# Shaping a nanobody against ribosomal silencing factor RsfS

The site considered here on RsfS, a ribosomal silencing factor from Bacillota, places aromatic and aliphatic side chains beside charged ones. A binder has to cover the oily surface without stripping water from charges that it cannot pair. All structures and binding effects described here are computed, and none is measured.

Target sequence: MTLKEVIIAAIEEKKGANLTVCDFENQGYIVDAYLIADAPSIRQVAAIVDQIEESVKKAGYTIYRIEGGKESRWILVDCGDVVAHIFQTEERSVYQLERLWADACKQK

Starting nanobody: QVQLVETGGGLVQPGGSLRLSCTASGFTFSASAMTWYRQAPGKQRELVAVIMIRINLTNYTDSVRGRFTISRDNTKNMVYLQMNSLKPEDTAVYYCNVPGRDSWGQGTQVTVSS

A model of the two together, with the target as the first chain:
Amino acid sequence: MTLKEVIIAAIEEKKGANLTVCDFENQGYIVDAYLIADAPSIRQVAAIVDQIEESVKKAGYTIYRIEGGKESRWILVDCGDVVAHIFQTEERSVYQLERLWADACKQK
Amino acid sequence: QVQLVETGGGLVQPGGSLRLSCTASGFTFSASAMTWYRQAPGKQRELVAVIMIRINLTNYTDSVRGRFTISRDNTKNMVYLQMNSLKPEDTAVYYCNVPGRDSWGQGTQVTVSS
């Protein structure tokens, strides 16, 4: 499985909502994609992030950093070529990151 | 624990310029993202600009595109918002934020008035 596929499966396993894929491939960036999802509680946000971390490591990929923890409403998981943004649902509506790159981002 | 402090606001005439700064303590400039928001009285907080620091990818809300520039200074652990051609509708309290924070600072007031 590709890194992107591993992270998508992890988000779906923990019932992440509104999964959006922002594709930056062939645009000269060192990141291929952003994956953006939300969940209704910070507990579920943390559970999704824990699942991402476990699945990415088991697949033999590297996690460079995680920004945020169990009390965070926005956690960023930097896996190098793919970066996951996991938000609590109301916090996502404040940030609306995918709207800044509307041409690159599609809801899955 | 990350502490973010916004500075650089003030009173300016239409057409003027200001540079806002976001300083982080306990936070390295290698954080993956920083954002600027603004909130006018009686309105919802709106996203203004974002920088994805590791990939140097920036973007802006339409109302400020071409007038505002977000940038970073790795040596000073700072992110800036350069605001040019300011308009009365840019009047708001400006805030910065990063992934992993769940509280907002006091922000910095920008007032554009003759």
């Amino acid at each position: 499985m590709t890194l992107k596929e591993v992270i998508i499966a992890a988000i779906e396993e923990k019932k992440g909502a509104n999964l959006t894929v922002c594709d930056f491939e062939n645009q000269g960036y060192i990141v291929d994609a952003y994956l953006i999802a939300d969940a209704p509680s910070i507990r579920q946000v943390a559970a999704i992030v824990d699942q991402i971390e476990e699945s990415v490591k088991k697949a033999g990929y590297t996690i460079y950093r995680i920004e945020g923890g169990k009390e965070s409403r926005w956690i960023l998981v930097d896996c190098g070529d793919v970066v996951a943004h996991i938000f609590q649902t109301e916090e996502r509506s404040v940030y609306q990151l995918e709207r800044l790159w509307a041409d690159a981002c599609k809801q899955k | 624990q990350v502490q973010l402090v916004e500075t650089g606001g003030g009173l300016v005439q239409p057409g003027g310029s200001l540079r806002l700064s976001c300083t982080a303590s306990g936070f390295t400039f290698s954080a993956s993202a920083m954002t600027w928001y603004r909130q006018a009285p009686g309105k919802q907080r709106e996203l203004v600009a974002v920088i994805m620091i590791r990939i140097n990818l920036t973007n802006y809300t339409d109302s400020v595109r071409g007038r505002f520039t977000i940038s970073r200074d790795n040596t000073k652990n700072m992110v800036y918002l350069q605001m040019n051609s300011l308009k009365p509708e840019d009047t708001a309290v400006y805030y910065c934020n990063v992934p992993g924070r769940d509280s907002w600072g006091q922000g910095t007031q920008v007032t554009v008035s003759s």

Residues are numbered sequentially along each chain, without an antibody scheme. Each mutant is made from, and compared with, the template, meaning the best design so far.

## p.Leu57Met and p.Asp102Gln

Binder Leu57, in CDR2, rests on target Tyr29 and Trp101, while Asp102, in CDR3, grazes target Glu71 and Arg73. The pair of mutations is expected to leave affinity about unchanged, so the template stays. Met57 keeps both aromatic partners and adds target Phe24, suggesting that one flexible hydrophobic chain can replace another. Gln102 only brushes Arg73.

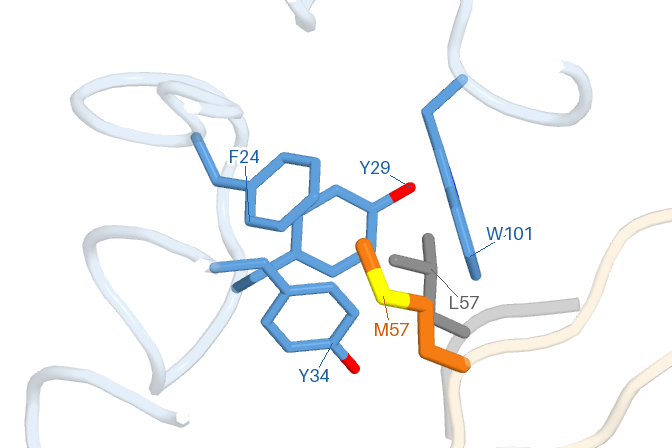
p.Leu57Met, with the old side chain gray, the new one orange, and target Phe24, Tyr29, Tyr34 and Trp101 blue. Only one of the repeated predictions is pictured each time, with dashes for its possible hydrogen bonds; the text counts only contacts that most of the models share.

## p.Asn97Ile and p.Asp102Tyr

In CDR3, Asn97 hydrogen-bonds to target Tyr95, and Asp102 lies at the interface's edge. Predicted affinity holds level, and neither mutation is kept. Ile97 packs against Tyr95, perhaps compensating for the lost bond, while Tyr102 finds no lasting partner.

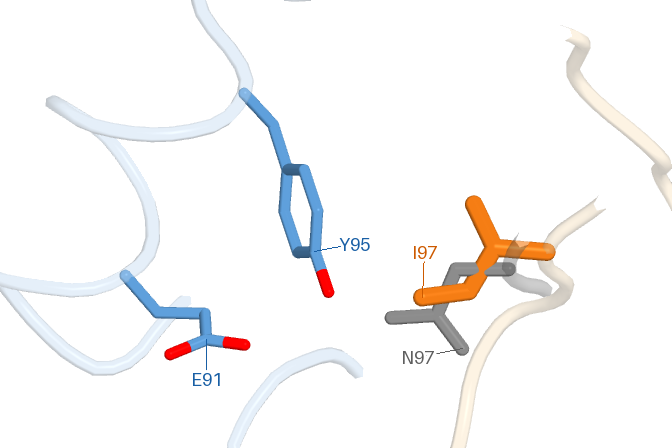
p.Asn97Ile beside target Glu91 and Tyr95.

## p.Met52Ile and p.Asn59Phe

In CDR2, Met52 contacts target Tyr34 and His85. Binder Asn59 lies against target Leu100 and Trp101 and hydrogen-bonds to the Leu100 backbone. This mutant is expected to reduce affinity greatly. It cannot be placed reliably on the target, so contacts offer no explanation, and either mutation could be responsible.

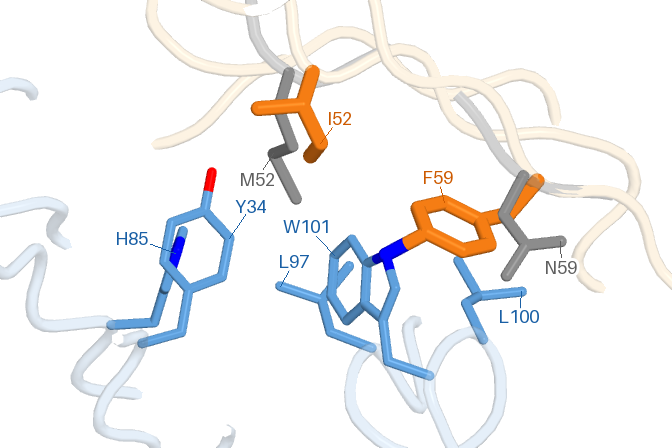
p.Met52Ile and p.Asn59Phe with target Tyr34, His85, Leu100 and Trp101.

## p.Ile55Ser and p.Arg101Tyr

Ile55, in CDR2, meets target Ile30 and Val31, whereas Arg101, in CDR3, has no stable partner. A large reduction in affinity is expected, and the binding geometry becomes uncertain. Serine would cover the aliphatic patch poorly, though its effect is not separated from the tyrosine's.

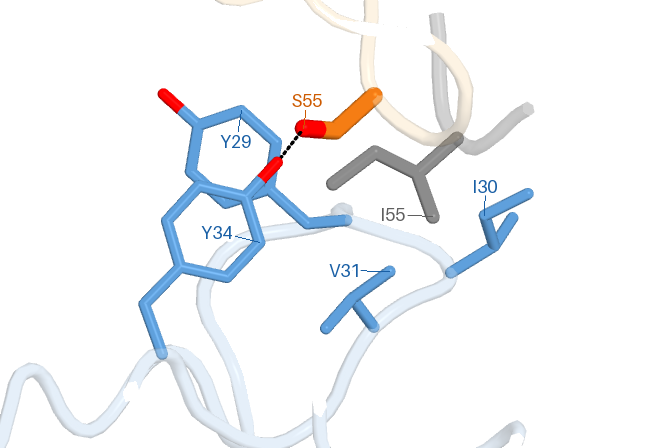
p.Ile55Ser near target Tyr29, Ile30, Val31 and Tyr34.

## p.Asn59Gly

This mutation removes the binder side chain that bonds to target Leu100 and leans on Trp101. Affinity is expected to stay much the same, and the template stands. Gly59 hardly reaches Leu100, and the bond from binder Asn97 to target Tyr95 also disappears. Neither hydrogen bond seems essential.

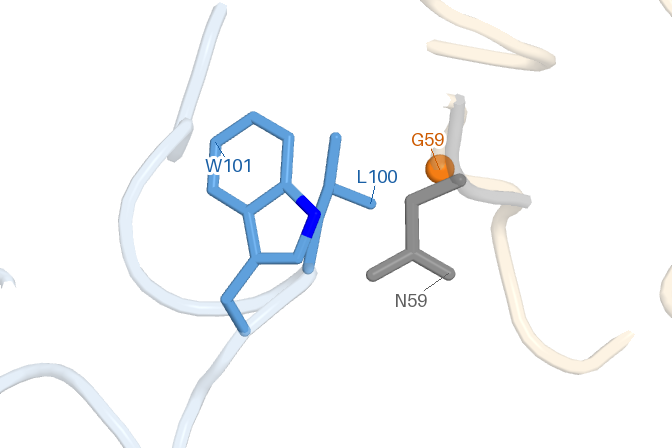
p.Asn59Gly opposite target Leu100 and Trp101.

## p.Leu57Asp and p.Pro99Leu

Binder Leu57 touches target Tyr29 and Trp101, and Pro99, in CDR3, sits on target Trp74 and Leu76. Together the mutations are expected to reduce affinity sharply. No dependable complex emerges. Burying a carboxylate among aromatic rings could be costly, as could losing proline's restraint on the loop.

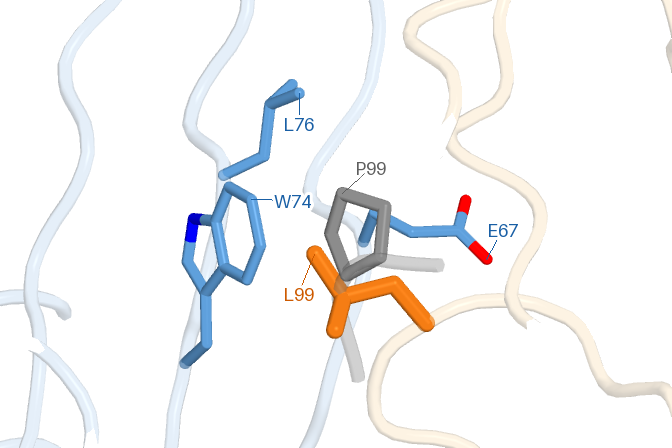
p.Pro99Leu with target Glu67, Trp74 and Leu76.

## p.Thr28Asn and p.Ser32Arg

In CDR1, Thr28 makes no persistent contact. Ser32 hydrogen-bonds to target Glu67 through both backbone and side chain, and touches target Leu76. Expected affinity falls steeply, with no trustworthy binding arrangement. Arginine may be too long for the space around serine, although it is not tested alone.

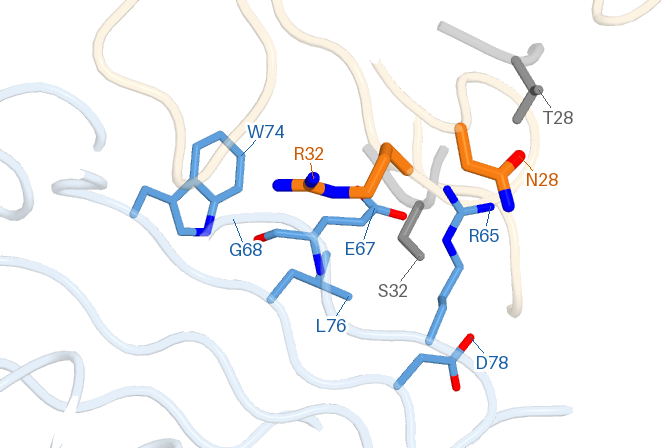
p.Ser32Arg and p.Thr28Asn laid onto the template's pose, near target Arg65, Glu67, Leu76 and Asp78.

## p.Ser32Tyr

Here binder Ser32, the partner of target Glu67 and Leu76, changes alone. Tyrosine is expected to reduce affinity greatly. The model gives no reliable contacts, but a large, rigid ring plausibly crowds this position.

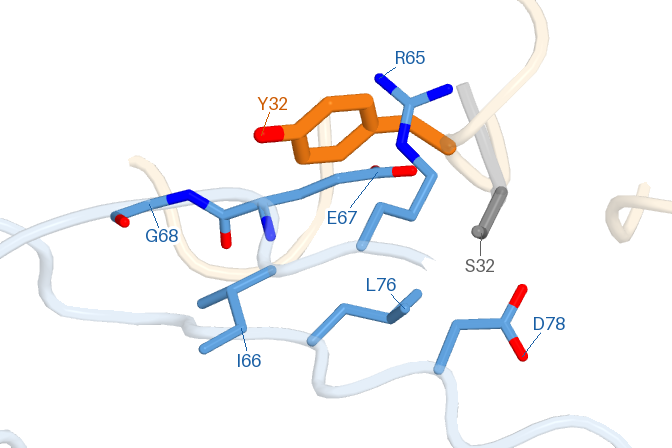
p.Ser32Tyr laid onto the template's pose, near target Arg65, Glu67, Leu76 and Asp78.

## p.Leu57Ile and p.Asn59Ile

Both CDR2 residues touch target Trp101, with Leu57 also reaching Tyr29 and Asn59 bonding to Leu100. The double mutant is expected to reduce affinity. The isoleucines retain those packing partners, without the hydrogen bond. However, binder Val50 loses target Leu100 and Trp101, and framework Leu47 moves from Leu100 to target Tyr95, which gains a bond from binder Tyr37. Branching close to the backbone may disturb the neighbouring packing.

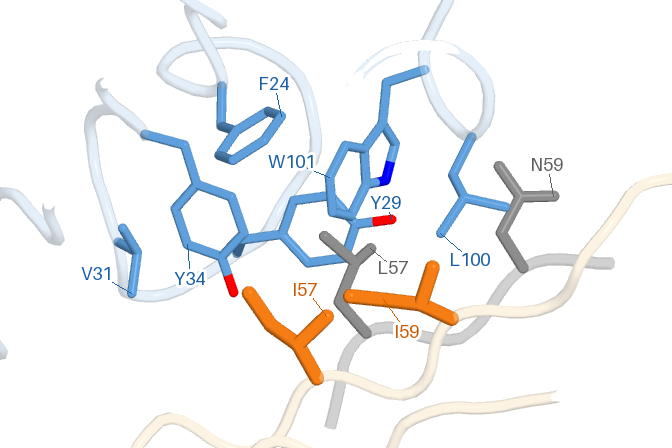
p.Leu57Ile and p.Asn59Ile among target Tyr29, Leu100 and Trp101.

## p.Ser32Leu and p.Ile55Met

Binder Ser32 bonds to target Glu67, and binder Ile55 covers target Ile30 and Val31. No appreciable change in affinity is expected, so the template remains. Leu32 keeps the backbone bond and contacts target Arg65, Glu67, Leu76 and Asp78. Met55 keeps Val31 and trades Ile30 for target Phe24, Tyr29 and Tyr34. In this pairing, position 32 apparently accepts moderate bulk, but extra contacts bring no evident benefit.

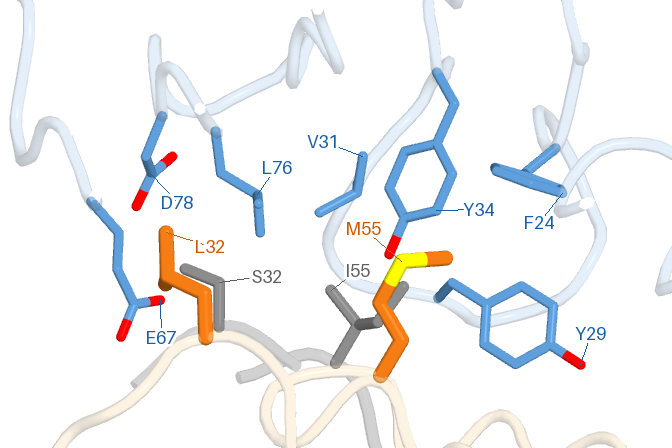
p.Ile55Met and p.Ser32Leu with target Phe24, Tyr29, Val31, Tyr34, Glu67 and Leu76.

## p.Ser30Gly

Ser30, in CDR1, hydrogen-bonds to target Arg65 through its backbone and hydroxyl. The mutation is predicted to be neutral for affinity and is not retained. Gly30 preserves the backbone bond, so the hydroxyl probably contributes little.

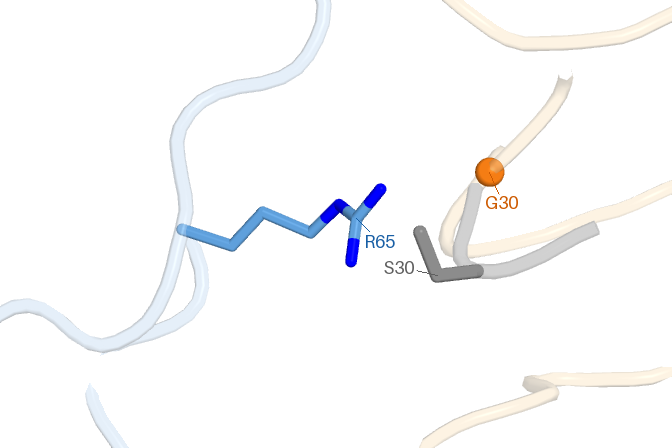
p.Ser30Gly beside target Arg65, with the old binder laid onto the new pose.

## p.Ile55Ser and p.Pro99Met

Binder Ile55 packs against target Ile30 and Val31, and binder Pro99 against target Trp74 and Leu76. Replacing both is expected to reduce affinity severely, and no credible pose results. Every mutant with Ser55 or without Pro99 has fared badly so far, but always with a second mutation that clouds the cause.

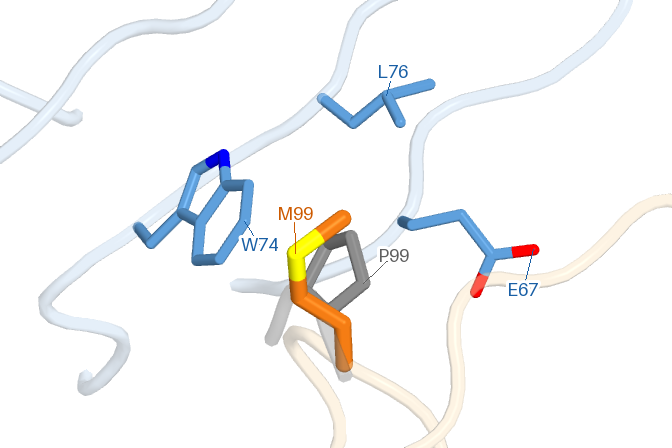
p.Pro99Met facing target Glu67, Trp74 and Leu76.

## p.Ala33Phe

Ala33, in CDR1, makes only glancing contact with target Glu67 and Leu76. Phenylalanine is expected to enhance affinity greatly, and this mutant becomes the template.

The ring reaches target Tyr34, Trp74, Leu76, His85 and Leu97. Binder Met52 gains target Asp78 and Val83, while binder Thr35 loses Trp74. Because this is a single mutation, the credit is clear. The likely reason is that the ring fills a largely hydrophobic hollow that alanine's methyl group leaves empty.

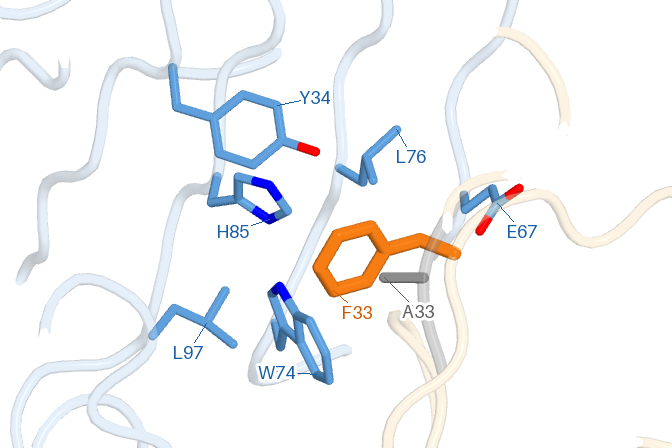
p.Ala33Phe among target Tyr34, Trp74, Leu76, His85 and Leu97.

## p.Phe33Val and p.Asp102Ser

In the new template, Phe33 occupies that hollow, and the backbone of Asp102 bonds to target Arg73. These mutations are expected to reduce affinity by a wide margin. Val33 reaches only target Leu76, Ser102 has no steady partner, and binder Met52 loses target Asp78. Valine is probably too short to replace the ring, though the lost bond may also matter.

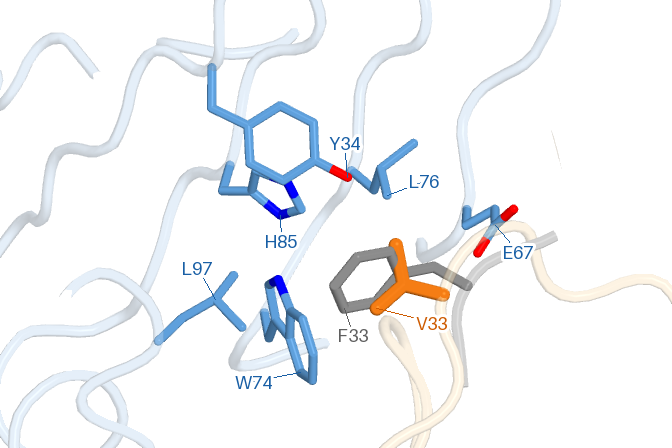
p.Phe33Val with target Tyr34, Trp74, Leu76, His85 and Leu97.

## p.Asn59Gly and p.Gly100Gln

Binder Asn59 still engages target Leu100 and Trp101, while Gly100, in CDR3, shares a backbone hydrogen bond with target Trp74. The combination is expected to enhance affinity, and both mutations join Phe33 in the template.

Gln100 lies along target Glu67, Trp74 and Leu76, and its backbone bonds to target Ser72. Gly59 makes little contact, but binder Thr58 now bonds to target Trp101, and the binder's framework Arg65 to the backbone of target Leu100. In CDR1, Ala31 settles against target Arg65 as Ser30 loses its bonds there and Ser32 loses its backbone bond to Glu67. Since p.Asn59Gly alone was neutral in an earlier template, glutamine's added packing is the likelier cause, although the two may cooperate.

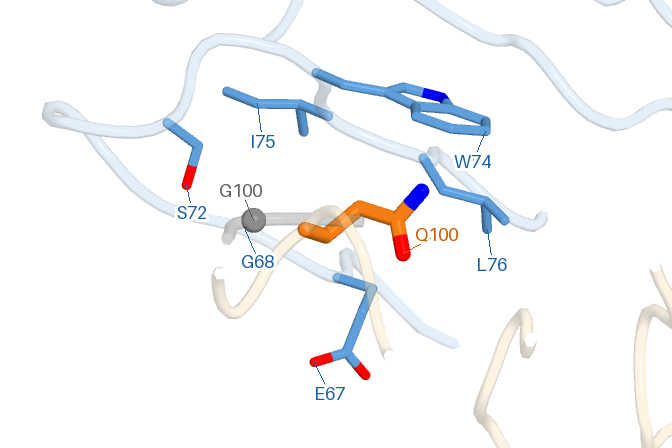
p.Gly100Gln alongside target Glu67, Ser72, Trp74 and Leu76.

## p.Phe33Met and p.Ile55Phe

Binder Phe33 now contacts target Trp74, Leu76, His85 and Leu97, and binder Ile55 remains on target Ile30 and Val31. Affinity is expected to drop greatly. Met33 holds only Trp74 and Leu97, while Phe55 adds target Val83. Binder Met52 loses target Tyr34 and Asp78, and binder Arg54 loses its bond to target Gly80. Methionine may fill the hollow less well than a flat ring, or Phe55 may displace its CDR2 neighbours.

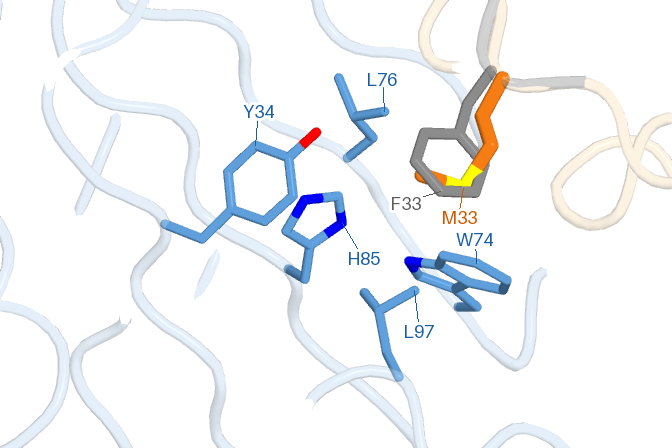
p.Phe33Met among target Tyr34, Trp74, Leu76, His85 and Leu97.

## p.Leu57Phe and p.Asn97Thr

In this template, Leu57 faces target Phe24, Tyr29, Tyr34 and Trp101, while binder Asn97 only skims target Tyr95. Enhanced affinity is expected, and both mutations are carried forward. Phe57 keeps the aromatic partners and adds target Val31, whereas Thr97 has no consistent contact. Binder Met52 loses target Leu76, and binder Arg54 its bond to target Gly80. Fuller packing in the aromatic cluster is a reasonable explanation, but neither mutation is tested alone.

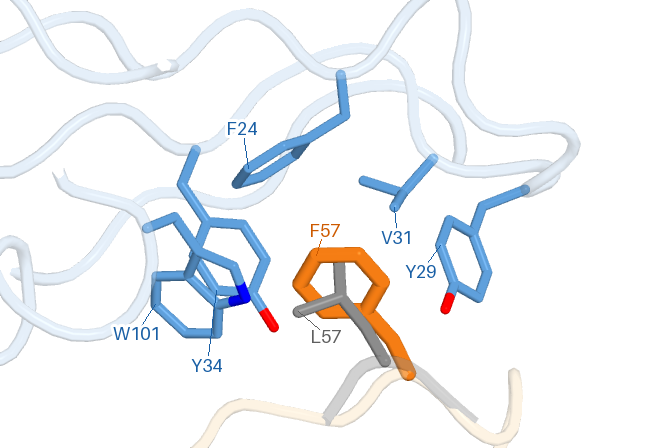
p.Leu57Phe with target Phe24, Tyr29, Val31, Tyr34 and Trp101.

## p.Phe33Arg and p.Gln100Asn

Binder Phe33 and Gln100 both touch target Trp74 and Leu76, with the glutamine extending to target Glu67 and Ile75. This mutant is expected to reduce affinity drastically, and its position on the target is unresolved. Arginine would bring charge into a hydrophobic hollow, and the shorter asparagine might give up packing.

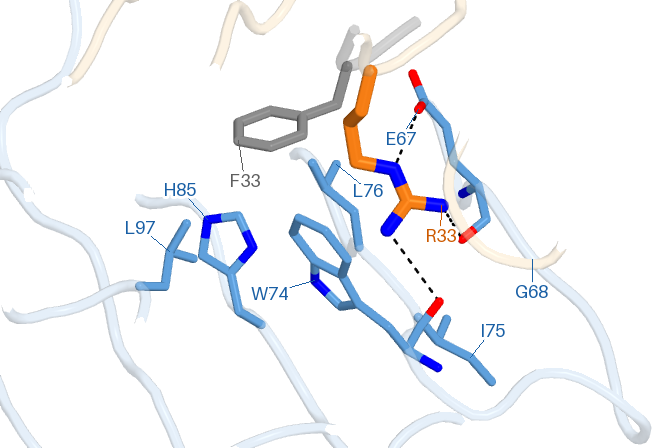
p.Phe33Arg near target Glu67, Trp74, Leu76, His85 and Leu97.

## p.Phe57Tyr and p.Gly59Lys

Binder Phe57 sits in the aromatic cluster, and Gly59 lies just within reach of target Leu100 and Trp101. A large loss of affinity is expected, so the template is unchanged. Without a reliable structure, the cause remains open: the tyrosine hydroxyl may be buried unpaired, or lysine may crowd the nearby hydrophobic surface.

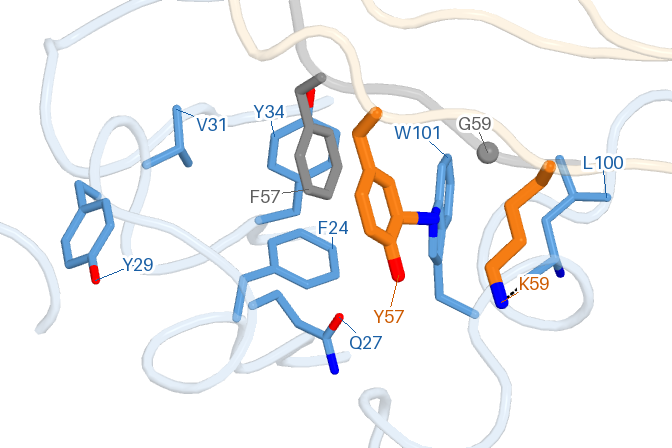
p.Phe57Tyr and p.Gly59Lys with target Phe24, Tyr29, Tyr34, Leu100 and Trp101.

## The resulting design and what the site favors

The best design carries p.Ala33Phe, p.Leu57Phe, p.Asn59Gly, p.Asn97Thr and p.Gly100Gln. Together they are expected to enhance affinity greatly over the start, and the interface is modelled with confidence.

Final sequence: QVQLVETGGGLVQPGGSLRLSCTASGFTFSASFMTWYRQAPGKQRELVAVIMIRINFTGYTDSVRGRFTISRDNTKNMVYLQMNSLKPEDTAVYYCTVPQRDSWGQGTQVTVSS

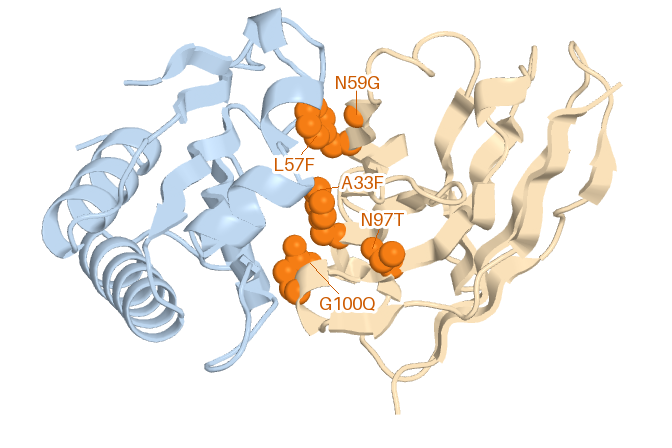
The whole final complex, with the target pale blue, the binder pale orange and side chains that differ from the start as orange spheres.

Above all, the predictions favor phenylalanine at binder position 33, against target Trp74, Leu76, His85 and Leu97. With less certainty, because the mutations come in pairs, they favor phenylalanine at 57 in the cluster around target Tyr29 and Trp101, and glutamine at 100 along target Glu67 and Trp74.

Around these, the favored binder keeps hydrophobic Met52, Ile55 and Pro99, and covers target Tyr95 and Leu100 with Tyr37, Leu47 and Val50. Its Arg54 and Arg101 form salt bridges with target Asp78 and Glu67, respectively, although Arg101 also lies near the like charge of target Arg65. Side-chain hydrogen bonds from binder positions 30, 59 and 97 appear dispensable.

The clearest thing to avoid in the binder is tyrosine at 32. Paired mutations also argue against arginine there, valine, methionine or arginine at 33, serine at 55, a charge or hydroxyl at 57, bulky residues at 59, and replacement of Pro99.